# Minibinder recognition of an ESAT-6-like protein

The target was an ESAT-6-like protein from Bacillota.

Target sequence: MSKRIRVTPEELGQASSKFSELAGTYTDIYTQLLQQASTMGQAWEGEDNMAFVNQITGFSEDLKAMATHLEQASQALKTQQQNYEQRQQANISSVQKLTN

Starting minibinder sequence: NDDLSPFTPETLRKVRRIFELARRAGRGVGREVERVMRPIVRRVVALSAELRGISYEEAWRRVRRLARQ

Predicted starting complex, target first:
Amino acid sequence: MSKRIRVTPEELGQASSKFSELAGTYTDIYTQLLQQASTMGQAWEGEDNMAFVNQITGFSEDLKAMATHLEQASQALKTQQQNYEQRQQANISSVQKLTN
Amino acid sequence: NDDLSPFTPETLRKVRRIFELARRAGRGVGREVERVMRPIVRRVVALSAELRGISYEEAWRRVRRLARQ
């Protein structure tokens, strides 16, 4: 049996903050990876040096893409949170007008 | 969710190729690359597990499954 959970504006904000945090962590990782690749590539001589640097650069680009994806998802969740809060306020105002 | 992991079969082939190239360069270079890369890969797997709400062991199981593709 699948579980249905109602999502609150606060939960949307918490998920948004978590995605942004993890995006930052992926950014730290790929930045460190590129720094390490430069150091290791300088220490080694031979034709395979360039192939090695290319593969590490490709892996770091995949991590950067993940960081970008998570930041975009974080922003989308933030927008959903704001939209939901605006709709709640509009609904409250409409009901209050009816209770004169 | 598979969209919440940077590991695709293609990404894993890049990681594998990094280690292969380092070993071809020499045993000393191979050991140094492994020393640097192992904690990085483990950290990426741990992040993937956290993001997907699964255990570290399950994240590794999924990585190994993708690596066979």

Every structure and effect on binding reported here came from computation, not experiment.

## The N-terminal loop and the central contacts

The first candidate combined D3I, in the binder's N-terminal loop, with E32R, in helix 2. D3 had grazed target M66 and H69, while E32 had no steady partner. As a result of the pair, predicted affinity was gained, and this candidate became the template, the design on which further replacements were made. I3 rested against target H69 and R32 brushed T39 and M40, but neither could be credited alone.

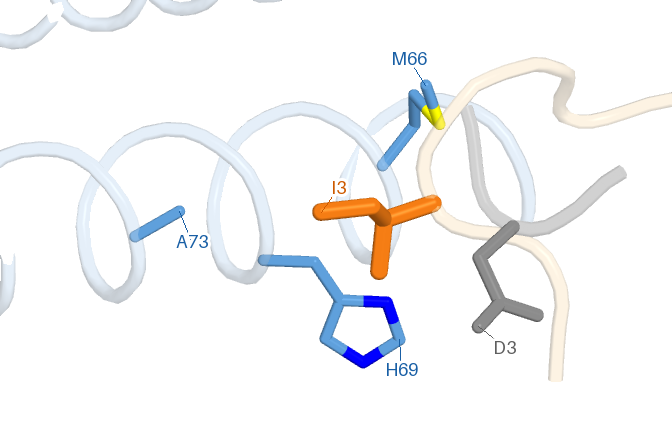
D3I beside target M66, H69 and A73, with the old side chain gray, the new one orange and target residues blue. Here and below, any dashes link polar atoms that lie close in one sampled model; the discussion ignores those that don't recur across predictions.

L21Q changed a helix 1 leucine that lay against target D48, A51 and F52. The variant was expected to bind far more weakly than the template and was dropped. It could not be placed reliably on the target; polar glutamine probably made a poor cover for A51 and F52.

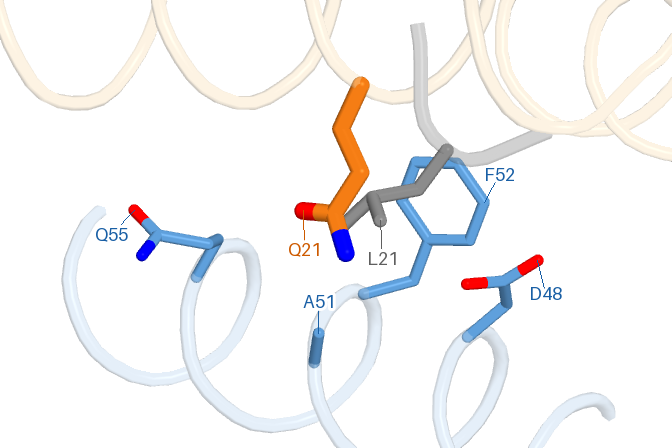
L21Q with target D48, A51, F52 and Q55.

I40T replaced a helix 2 isoleucine that touched target L33. Once it was made, the modelled interaction was strengthened, and this became the template. T40 only skimmed target I29, L33 and F59, while binder L21 gained contact with target W44. The smaller side chain may have let the helices settle differently.

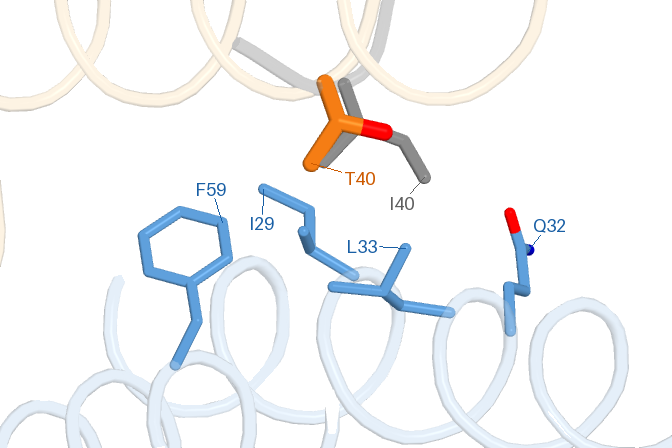
I40T with target I29, Q32, L33 and F59.

V15L and V36L enlarged a helix 1 valine against target F59 and a helix 2 valine against Q36 and M40. Computed affinity was neither gained nor lost, and the template stood. Both leucines kept those partners, and L36 also reached target L33. Gains elsewhere, including a hydrogen bond from binder K14 to the target G58 backbone, may have been offset by packing lost at binder T11, V29 and V33.

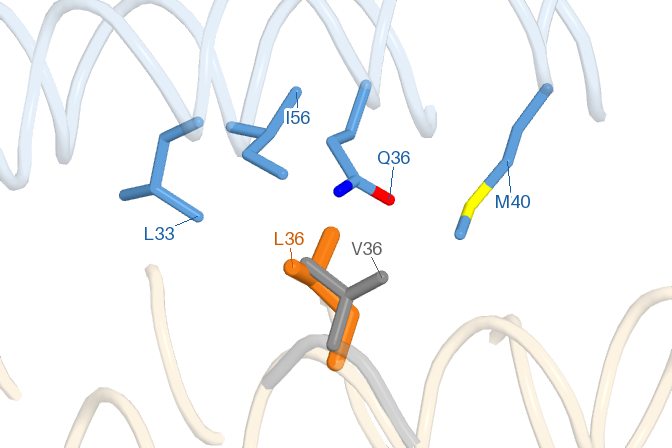
V36L with target L33, Q36, M40 and I56.

R38V altered a helix 2 arginine with no lasting target contact. The variant was expected to bind about as tightly as the template and was not kept. Valine found no partner either, suggesting a position outside the interface.

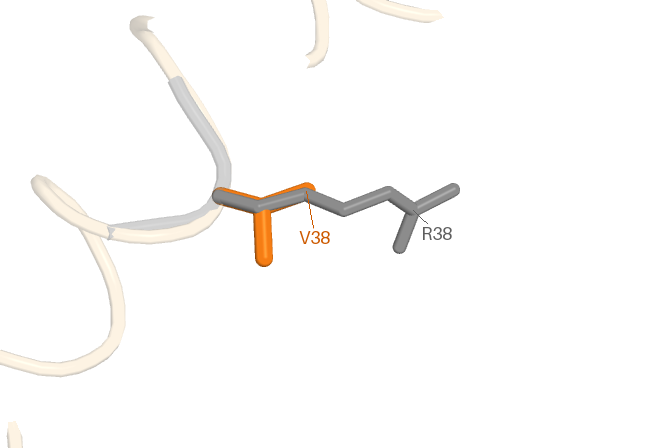
R38V, with no target residue near enough to draw.

I3D restored the loop aspartate in place of the isoleucine lying against target H69. Once it was made, the predicted interaction was preserved, and the template retained I3. D3 formed a backbone hydrogen bond with H69, so one modest contact may have substituted for another.

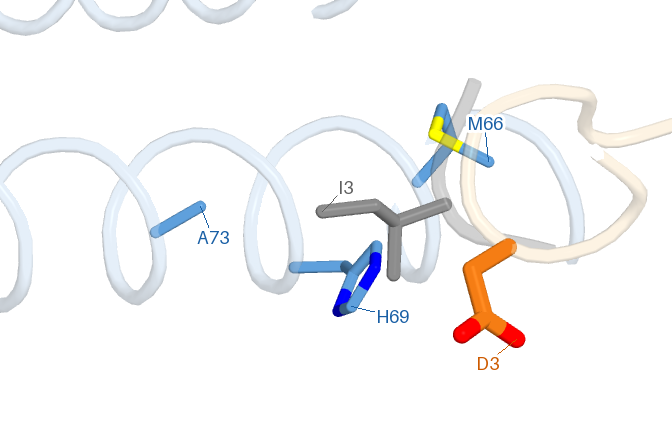
I3D with target M66, H69 and A73.

## The surfaces around target Y26 and W44

V36H and L47D came together in helix 2, where V36 had met target Q36 and M40, and L47 had covered T25 and Y26. As a result, much of the predicted affinity was lost, and both were discarded. No dependable binding geometry emerged. Burying a charged aspartate or a bulky, polar histidine could have been responsible.

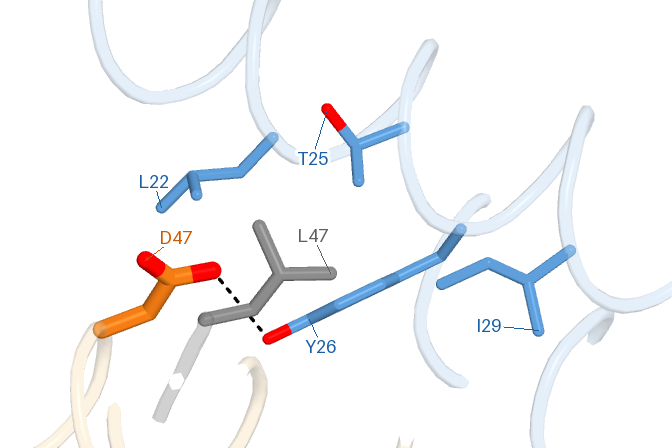
L47D with target L22, T25, Y26 and I29.

L47A shortened the same leucine over target T25 and Y26. The variant was expected to bind about as tightly as the template, which stayed unchanged. A47 still touched Y26, while binder V33 gained target W44 and binder E50 gained L22. A large side chain thus seemed unnecessary here.

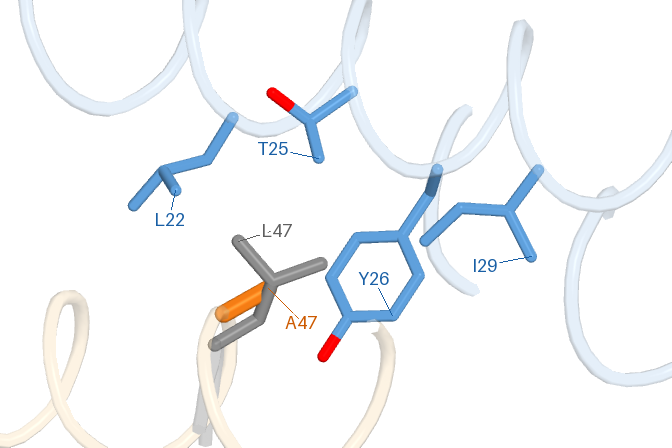
L47A with target L22, T25, Y26 and I29.

A22M lengthened a helix 1 alanine that lightly touched target W44. Once it was made, the modelled interaction was severely undermined, and the candidate was set aside. Its placement was uncertain, but methionine probably needed more room than the space beside the tryptophan allowed.

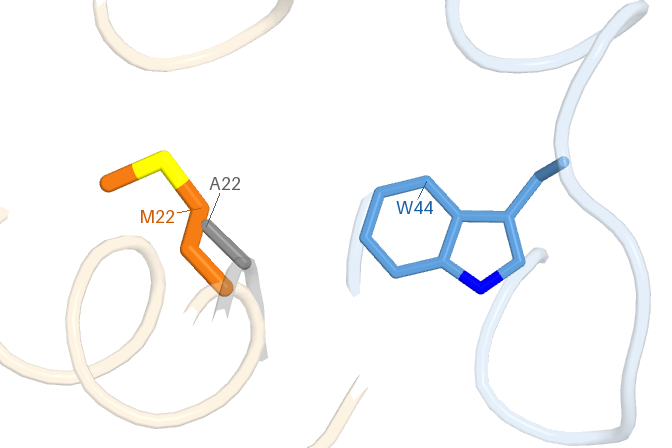
A22M laid onto the template's pose, beside target W44.

L21K and A22T changed adjacent helix 1 residues: the leucine against target W44, D48, A51 and F52, and the alanine near W44. Predicted affinity fell sharply as a result, and neither was kept. No reliable complex was obtained. Lysine might have paired with D48, but charge on a largely nonpolar patch, added bulk at position 22, or both may have cost more.

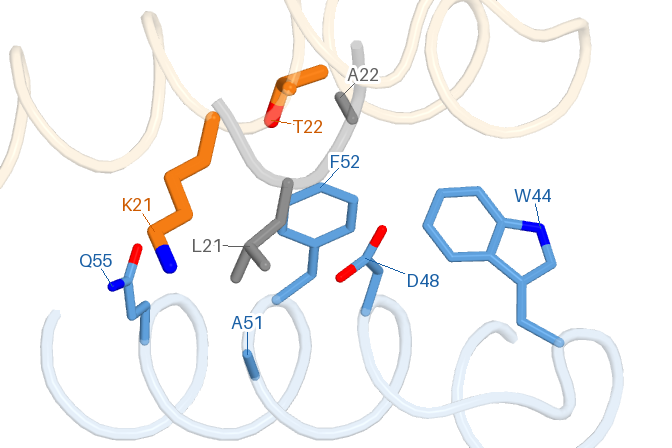
L21K and A22T with target W44, D48, A51, F52 and Q55.

## The middle of the two helices

P39E replaced a helix 2 proline that had no steady target partner. The variant was expected to bind much as the template did and was not adopted. E39 also stayed clear of the target. Binder T40 settled against target F59, and binder R43 hydrogen-bonded to Q32, apparently to little net effect.

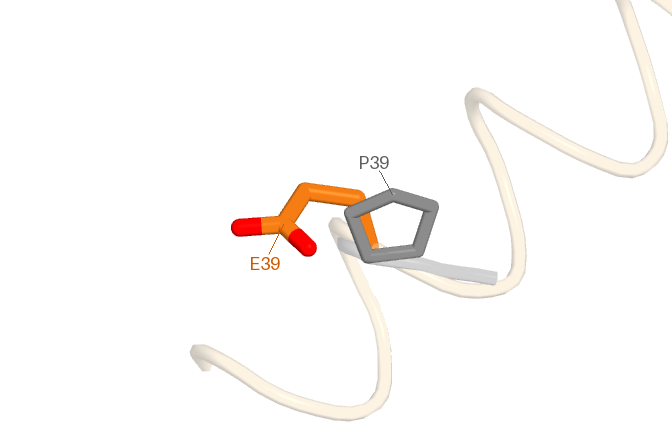
P39E, with no target residue close enough to show.

I18S changed a helix 1 isoleucine seated against target F52, Q55 and I56. Once it was made, the computed interaction was badly undermined, and the template kept I18. The variant had no trustworthy pose. Small, polar serine presumably could not replace the hydrophobic packing against F52 and I56.

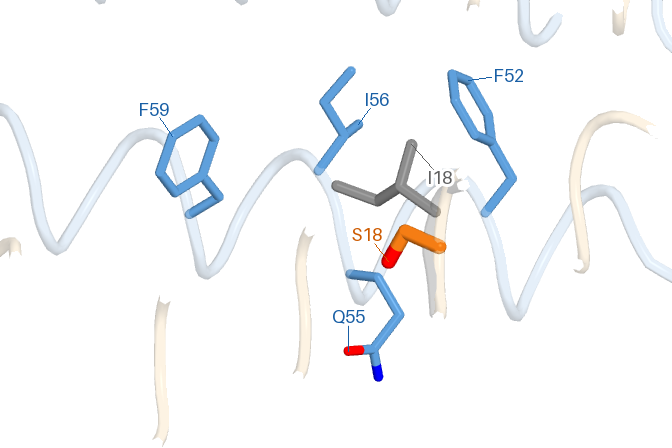
I18S laid onto the template's pose, with target F52, Q55, I56 and F59.

R32E restored the helix 2 glutamate where arginine now lay along target T39 and M40. Predicted affinity was neither gained nor lost, and R32 stayed. E32 still touched M40, suggesting that charge mattered little here. Either of the first candidate's replacements could therefore be reversed singly, leaving their joint benefit unexplained.

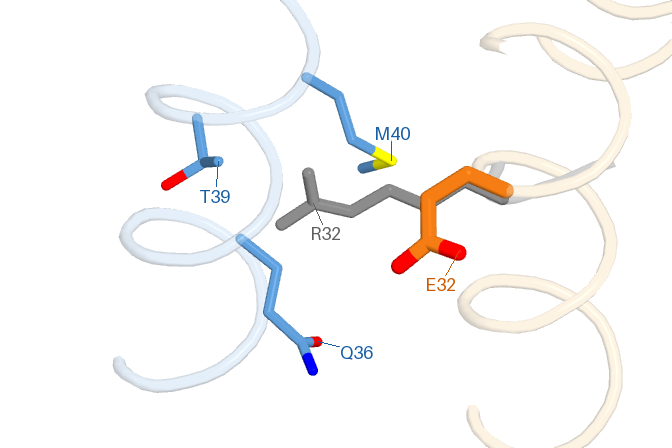
R32E with target Q36, T39 and M40.

V36T introduced a hydroxyl where the helix 2 valine met target Q36 and M40. The variant was expected to match the template in binding and was not carried forward. T36 kept both contacts and hydrogen-bonded to Q36, perhaps just repaying the cost of taking its hydroxyl out of water.

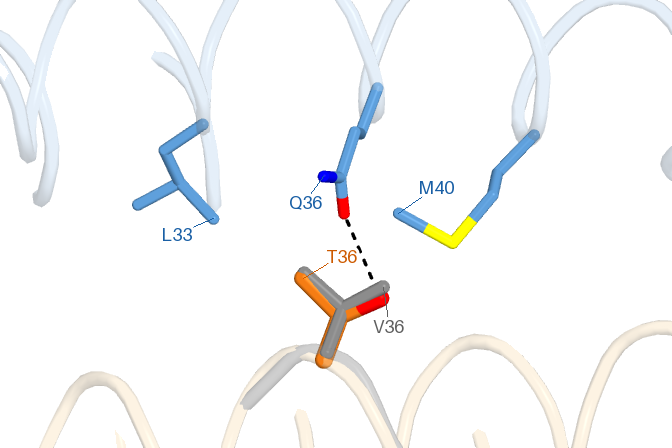
V36T with target L33, Q36 and M40.

## The outer patches near target W44 and F19

S5M changed a loop serine that grazed target M66, and the accompanying V29F changed a helix 2 valine against A43 and W44. Once both were made, the predicted interaction was greatly weakened, and the pair was dropped. M5 still only grazed M66, whereas F29 lay against target M40, W44 and F52, and binder L21 lost W44. Crowding by the new ring was a plausible cause, though it was not tested alone.

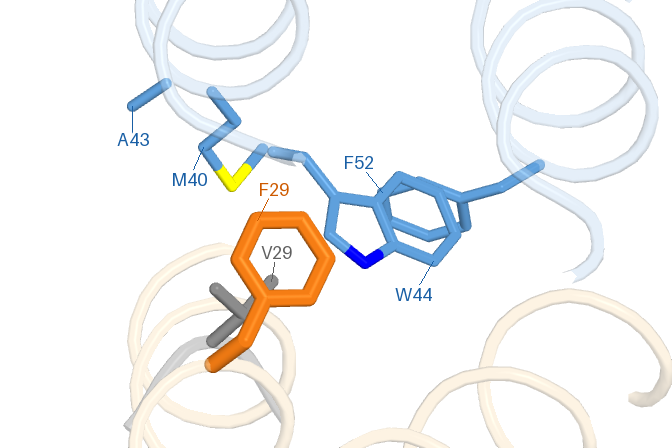
V29F with target M40, A43, W44 and F52.

L51A trimmed a helix 2 leucine that contacted target F19, L22 and L70. As a result, predicted affinity was gained, and the candidate became the template. A51 only brushed those residues, but binder L4 now reached F19. Binder E50 gained target L22 and exchanged its salt bridge with K18 for a backbone hydrogen bond. Removing bulk may have allowed these neighbors a better fit.

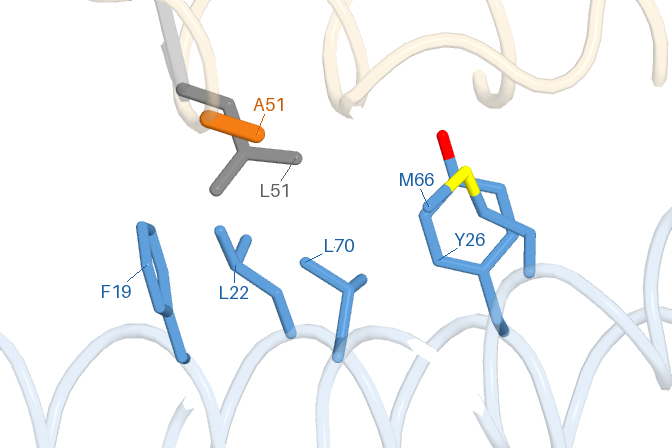
L51A with target F19, L22, Y26, M66 and L70.

A25V enlarged a helix 1 alanine resting on target W44. The variant was expected to bind far more weakly than the template and was rejected. V25 still touched W44, but binder L21 lost target D48, and binder E50 lost its hydrogen bond to K18. The branched side chain probably shifted the binder, with effects reaching across the interface.

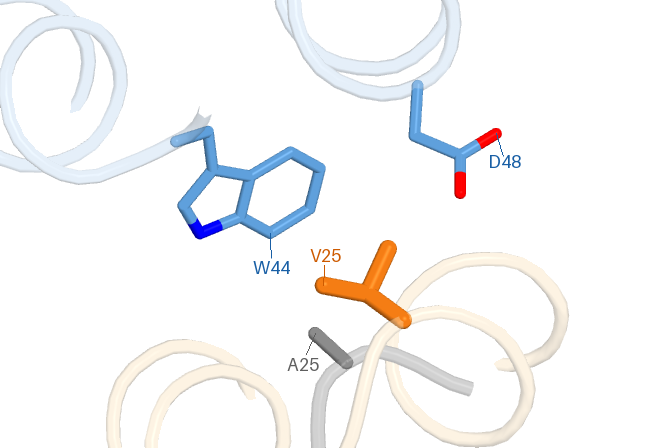
A25V with target W44 and D48.

## What the target favored

The best design carried D3I, E32R, I40T and L51A, and was predicted to bind far better than the start.

Its sequence: NDILSPFTPETLRKVRRIFELARRAGRGVGRRVERVMRPTVRRVVALSAEARGISYEEAWRRVRRLARQ

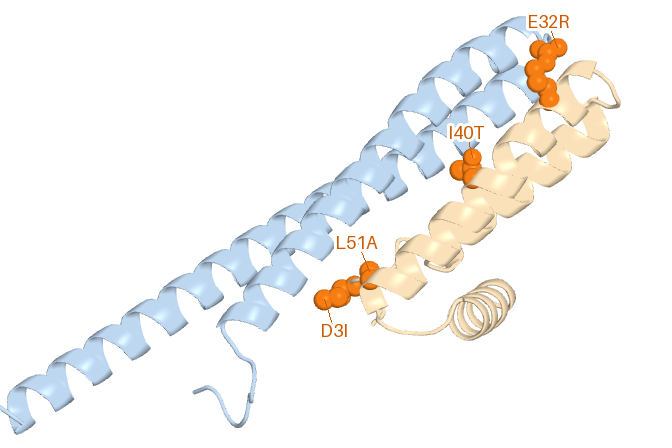
The final complex, with the target pale blue, the binder pale orange and side chains that differ from the start as orange spheres.

The predictions favored substantial hydrophobic side chains at binder positions 18 and 21, covering target F52 and its neighbors, and alanines at 22 and 25, beside target W44. Further nonpolar contacts came from binder V29 and V33 around target M40, V15 and M37 on F59, and P6 and V44 around L63. Salt bridges joined binder K14 to target D62 and binder R24 to D48, although neither was tested by replacement.

Along helix 2, the predictions preferred smaller residues at two positions: threonine at 40 and alanine at 51. They tolerated threonine at 36, alanine at 47 and either charge at 32, and were indifferent to the replacements tried at 38 and 39. They disfavored polar residues at 18 or 21 and extra bulk at 22 or 25. Phenylalanine at 29, histidine at 36 and aspartate at 47 were also suspect, though each appeared only alongside another replacement.